# Side-chain requirements for a nanobody against a Vibrionaceae DUF4174 protein

The target, a DUF4174 domain-containing protein from Vibrionaceae (possibly a single domain of it): MCRLPLLALIAFSASVASYPAYEPSWTHRSILYFAPSEDEYVRQFLYETLTNECALKERDVVTLVMTHDGFTEPSWLKLEFDVAKLAKIYRIDEEEHTAILIGKDGEEKYRWGKETDWSFINELIDSMPMRQREMRLQGSPCSI

The starting nanobody (VHH): EVQLVESGGGLVQAGGSLRLSCVASGIDFESNFFAWYRQPPGNERDWVATIGDKRAMYADSVKGRFTVSRDNAKNTLYLQMNSLEPEDTATYYCWDINDSIWGQGTLVTVSS

Here is the predicted structure of the unmutated complex.
Amino acid sequence: MCRLPLLALIAFSASVASYPAYEPSWTHRSILYFAPSEDEYVRQFLYETLTNECALKERDVVTLVMTHDGFTEPSWLKLEFDVAKLAKIYRIDEEEHTAILIGKDGEEKYRWGKETDWSFINELIDSMPMRQREMRLQGSPCSI
Amino acid sequence: EVQLVESGGGLVQAGGSLRLSCVASGIDFESNFFAWYRQPPGNERDWVATIGDKRAMYADSVKGRFTVSRDNAKNTLYLQMNSLEPEDTATYYCWDINDSIWGQGTLVTVSS
């Protein structure tokens, strides 16, 4: 039981040359938010994750913020991942704000800039076959 | 067996217009989100636009010049490209996001 995090870490290390961030999680979706620094857009994004918490939790979305100058939220992220290498894998312009939605299958589904249209993101996620099955089983109380 | 086939690429002068089509088969077209990507010669694929049921989103570099649309009755995705620039030269691909299926691409060349 306690070895799953270690195995996941080893799997990421073994795949680092290709696409470590594209590995399926099967338990969560991810939003990766890249920025040059911890600026007003980063703080706005973090605030918006709180105000959209119900919708994000319902859709199993984990949000990860990484800046070129070394800020991360959650703070443990820089202990687990090489942020510069992740930015290179996803072809991030270090002078721009770039956000990426990654599905449970590990594939990038959509990317955008500094400002997030949460309703569009929710619509995209809700169109997916796996999400459709989830909604049939669990309902969608946060979509009202 | 899902298939996406792009067409409408070709040579066009700078400032001109071109309309690309992407015909899908073997999928639930109405329910899916689609995207256009482009790959400039010698470069990586770049996002151009994404379209859902009612709304579309665009990369800043094409906003105001390109329009993505869909005809669900024909299972066809379109990309209208106006005010073309030499920097728009690329192979254009359609992508079925929900099924993770790519087309084979259509080449657009914009001459100055």

The site combines the target's helical residues S119, F120, E123, L124, S127 and P129, strand residues K109, Y110 and R111, and loop residues R91, D105, D117 and M128. The nanobody initially meets it through F33 in CDR1; T50, R55 and M57 in CDR2; W95, I97, N98 and S100 in CDR3; and framework residues E44, R45 and W47. Numbering is sequential along each chain rather than following an antibody scheme.

All structures and binding outcomes here are computed predictions, and none comes from an experiment. Every replacement is in the nanobody, and each mutant is built on and compared with the reference, the best design up to that point.

## 1. N98->T

With N98->T, the modelled interaction gets weaker. In CDR3, N98 hydrogen-bonds to the target's S127, including its backbone, and rests against M128. Threonine still touches and hydrogen-bonds to S127 but gives up the backbone bond and the M128 contact. Those losses may contribute, as may the fit of its branched side chain.

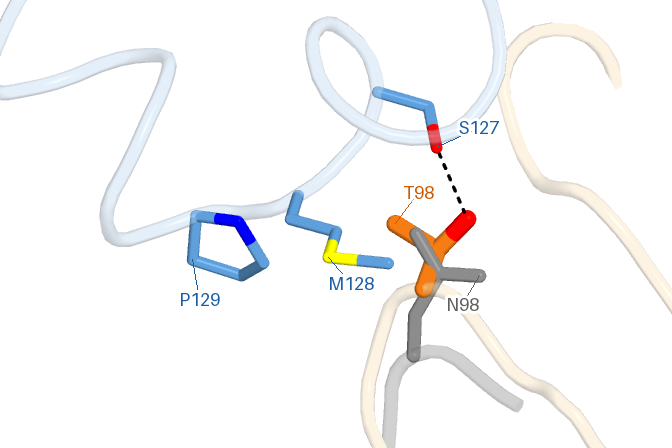
N98->T beside target residues S127, M128 and P129, with the old side chain in gray, the new one in orange and the target's residues in blue. Each close-up shows one of several predicted models, with close polar atoms joined by dashes; the description keeps to bonds found in a majority of the models.

## 2. N98->R

The predicted effect of N98->R is strongly negative. The mutant cannot be placed reliably on the target, so no contacts can be assigned. A long, charged arginine is plausibly ill suited to the short-range hydrogen bonding that asparagine makes with the target's S127.

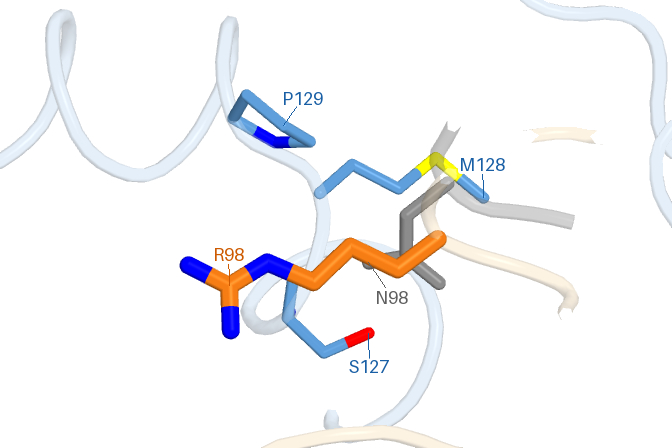
N98->R near the target's S127, M128 and P129.

## 3. F33->L + R55->N

F33->L + R55->N is expected to reduce affinity sharply, and the binding mode becomes uncertain. In the reference, F33 lies against the target's F120, E123, L124 and S127. R55 forms salt bridges with D117 and E123, hydrogen-bonds to S119 and touches F120. Leucine offers less surface and asparagine has no charge, so either could be responsible.

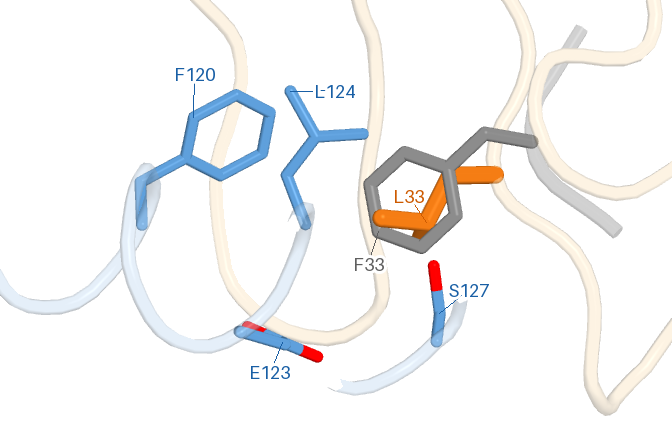
F33->L with target residues F120, E123, L124 and S127.

## 4. F33->N + N98->H

For F33->N + N98->H, the modelled interaction is much weaker, with no dependable placement. Asparagine puts a small polar group where a ring covered the target's hydrophobic F120 and L124, while histidine brings a bulkier ring to the hydrogen-bonding position beside S127. Their effects cannot be separated.

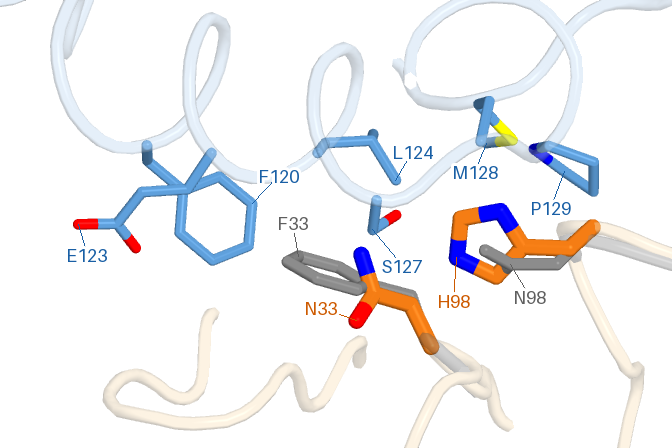
F33->N + N98->H laid onto the reference pose, with the target's F120, E123, L124, S127, M128 and P129.

## 5. S31->G + F33->E

S31->G + F33->E has a large negative predicted effect and leaves the orientation unresolved. S31, in CDR1, only grazes the target's S127. Glutamate at 33 would bring negative charge next to the target's E123 and its hydrophobic neighbours, making it the likelier cause, although it is not tested alone.

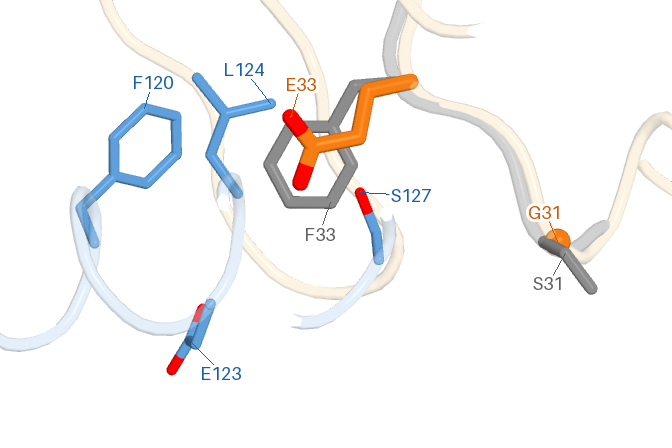
S31->G + F33->E superimposed on the reference pose, beside target residues F120, E123, L124 and S127.

## 6. S31->G + W95->N

S31->G + W95->N is expected to enhance affinity, and this mutant becomes the reference. G31 grazes the target's S127 just as serine did. W95 in CDR3 rested against the target's K109, whereas N95 makes no persistent contact. The contacts do not explain the gain, and neither replacement can be credited alone, but the tryptophan is evidently dispensable in this background.

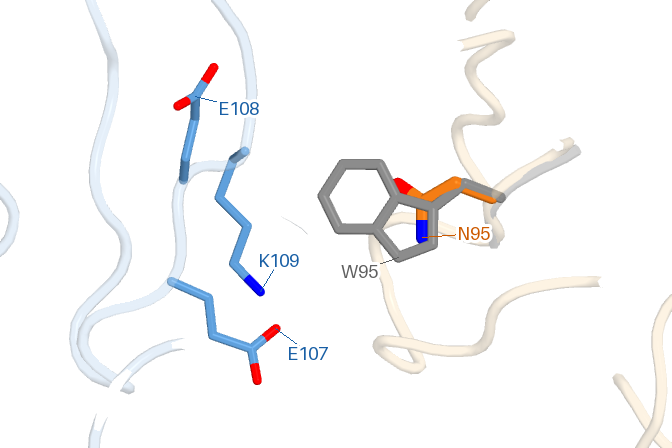
W95->N near the target's E107, E108 and K109.

## 7. M57->K

The modelled interaction gets stronger with M57->K, which is carried forward. Methionine at this CDR2 position lies against the target's Y110, D117 and F120. Lysine preserves those contacts and adds a salt bridge to D117. It probably suits this mixed surface because its hydrocarbon stem can line the aromatic rings while its charged tip meets the carboxylate. The nanobody's framework residue D46 also gains a salt bridge to the target's R91.

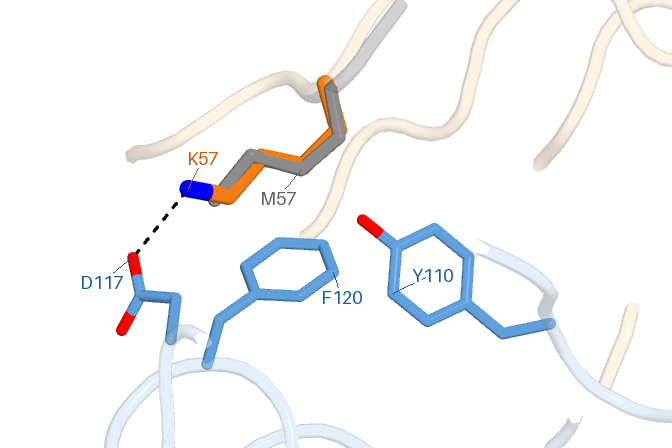
M57->K among target residues Y110, D117 and F120.

## 8. K57->Q

K57->Q has a negative predicted effect, so lysine stays. Glutamine still touches the target's Y110 and F120, but a hydrogen bond replaces the salt bridge to D117. Since lysine outperforms both neutral side chains, methionine and glutamine, positive charge is the likely advantage.

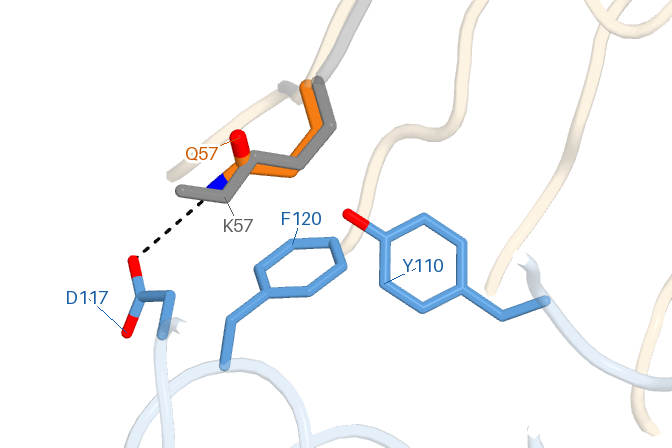
K57->Q with the target's Y110, D117 and F120.

## 9. T50->V + S100->G

T50->V + S100->G is expected to reduce affinity substantially. Valine keeps the contacts that threonine makes from CDR2 with the target's Y110 and F120. Glycine loses the hydrogen bond from S100 to the target's E107 and may also loosen CDR3. The visible loss is at position 100, but removing the T50 hydroxyl could matter too.

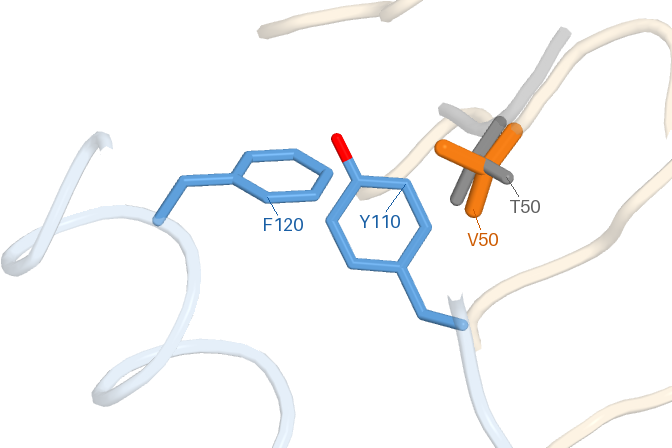
T50->V against target residues Y110 and F120.

## 10. I97->V + N98->S

The predicted effect of I97->V + N98->S is positive, and the pair enters the reference. Valine keeps isoleucine's contact with the target's K109 and also meets L124. Serine touches and hydrogen-bonds to S127, without asparagine's backbone bond or M128 contact.

Threonine made the same exchange in mutant 1 and fared worse, so these contacts alone do not decide the outcome. Smaller side chains may let CDR3 settle more closely, but neither replacement is isolated.

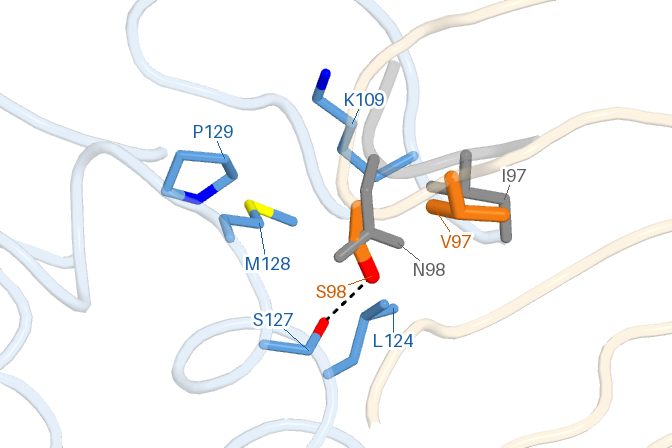
I97->V + N98->S beside the target's K109, L124, S127, M128 and P129.

## 11. F33->Y + R55->W

With F33->Y + R55->W, the modelled interaction weakens greatly and no reliable binding mode emerges. Tyrosine retains the ring but adds a hydroxyl near the target's helix. Tryptophan cannot reproduce arginine's salt bridges to the target's D117 and E123, so the result need not mean that tyrosine itself is unsuitable.

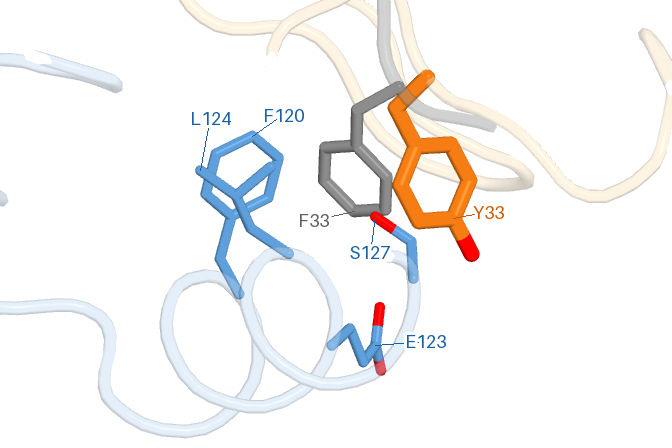
F33->Y laid onto the reference pose, with target residues F120, E123, L124 and S127.

## 12. R55->Y + S98->T

R55->Y + S98->T has a strongly negative predicted effect. Y55 keeps only the contact with the target's F120, losing the salt bridges to D117 and E123 and the hydrogen bond to S119. T98 engages S127 as serine does. The lost polar network is the more apparent cause, though threonine at 98 was also unfavorable in mutant 1.

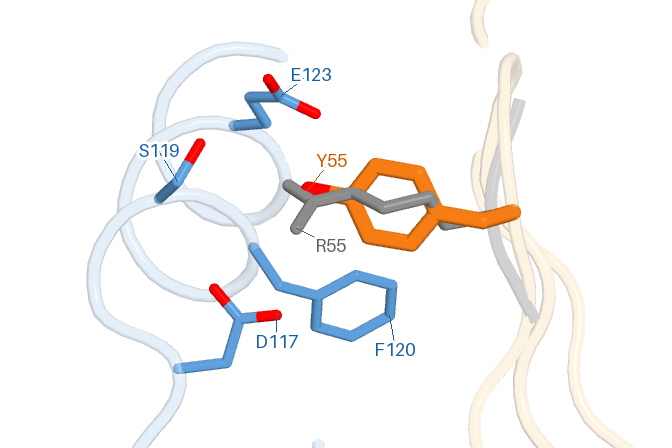
R55->Y near the target's D117, S119, F120 and E123.

## 13. V97->L + S98->Y

V97->L + S98->Y is expected to reduce affinity considerably. L97 still touches the target's L124 and now meets K109 through a backbone hydrogen bond. Y98 leaves S127 and rests against P129. Elsewhere, the nanobody's T50 loses the target's F120, and S100 loses the hydrogen bond it makes to K109 in the current reference. These wider losses suggest that the larger side chains shift the nanobody.

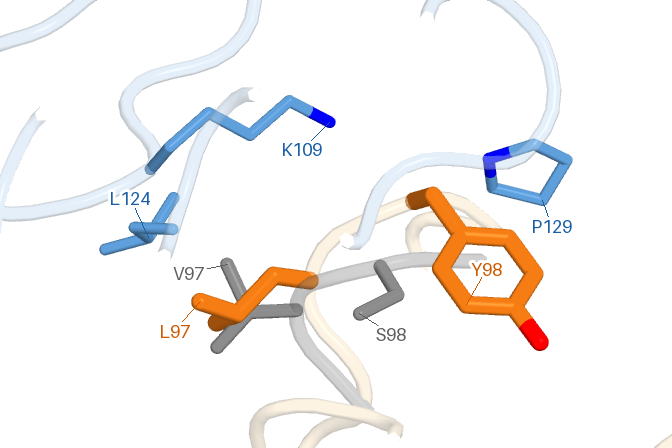
V97->L + S98->Y with the reference nanobody laid onto the new pose, beside target residues K109, L124 and P129.

## 14. R55->W + V97->W

The modelled interaction becomes far weaker with R55->W + V97->W, and the complex cannot be positioned with confidence. The first replacement removes the charge facing the target's D117 and E123. The second puts a large indole where a compact valine meets K109 and L124. Lost attraction and crowding are both plausible.

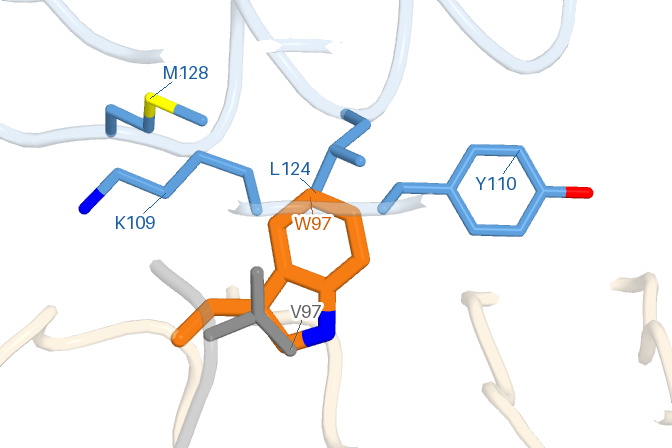
V97->W superimposed on the reference pose, with the target's K109, Y110, L124 and M128.

## 15. F33->V + R55->T

For F33->V + R55->T, the predicted effect is negative. Of their former target partners, V33 retains only L124 and T55 only F120. The nanobody's D53 gains a backbone hydrogen bond to the target's E123, apparently too little to compensate. The decline is milder than in the other mutants altering both positions, perhaps because small side chains allow this alternative contact.

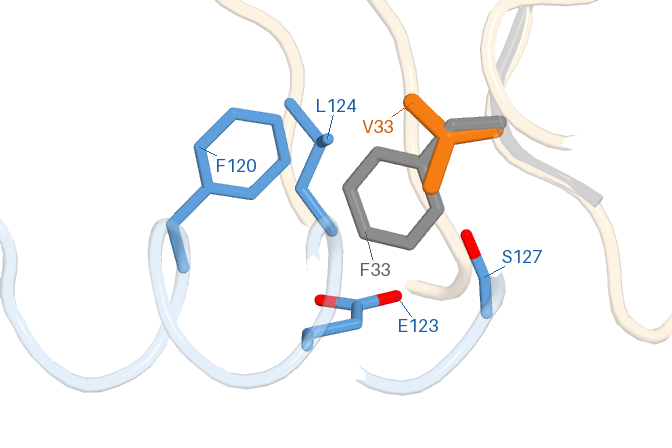
F33->V beside target residues F120, E123, L124 and S127.

## 16. F33->L + R55->F

F33->L + R55->F is expected to reduce affinity severely, with the placement again uncertain. Both side chains are hydrophobic, but leucine lacks the broad ring that covers the target's helix, and phenylalanine cannot pair with D117 or E123. Hydrophobicity alone appears insufficient for this pair of positions.

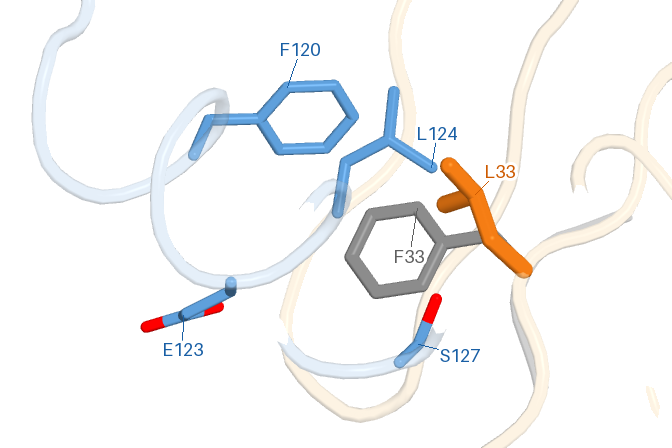
F33->L laid onto the reference pose, near the target's F120, E123, L124 and S127.

## The resulting design and what the target favors

The best design is mutant 10, which carries S31->G + M57->K + W95->N + I97->V + N98->S. Its interface is modelled with confidence, and its predicted binding is far stronger than that of the starting nanobody.

Its sequence: EVQLVESGGGLVQAGGSLRLSCVASGIDFEGNFFAWYRQPPGNERDWVATIGDKRAKYADSVKGRFTVSRDNAKNTLYLQMNSLEPEDTATYYCNDVSDSIWGQGTLVTVSS

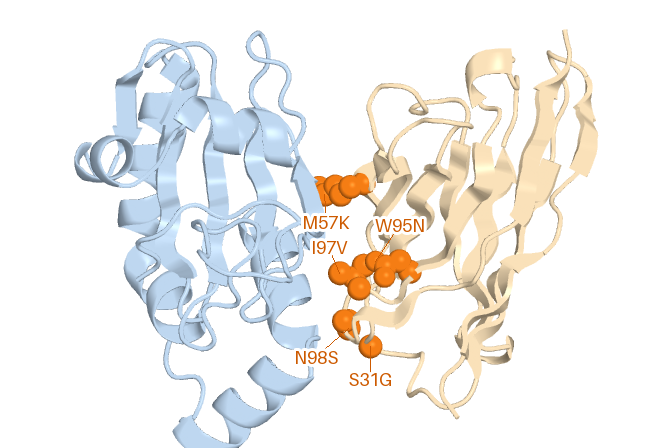
The whole final complex, with the target in pale blue, the nanobody in pale orange and side chains that differ from the start as orange spheres.

The predictions favor a hydrophobic centre bordered by positive charge. The nanobody's F33 covers the target's F120 and L124, while R55 pairs with D117 and E123. Every mutant altering either fares worse, although always with another replacement present. The clearest single lesson is lysine at 57, which combines contact with the target's Y110 and F120 and a salt bridge to D117.

In CDR3, the predictions favor compact residues: valine at 97 against the target's K109 and L124, serine at 98 bonded to S127, and serine at 100 bonded to K109. Position 95 needs no large ring, and glycine is accepted at 31. T50 and W47 against the target's Y110, and framework residues 44 to 46 against R91, complete the interface, although the framework positions are not varied.

On this computed evidence, a design should avoid neutral side chains at 55 and 57, small or acidic ones at 33, bulky ones at 97 and 98, and the joint loss of the hydroxyls at 50 and 100.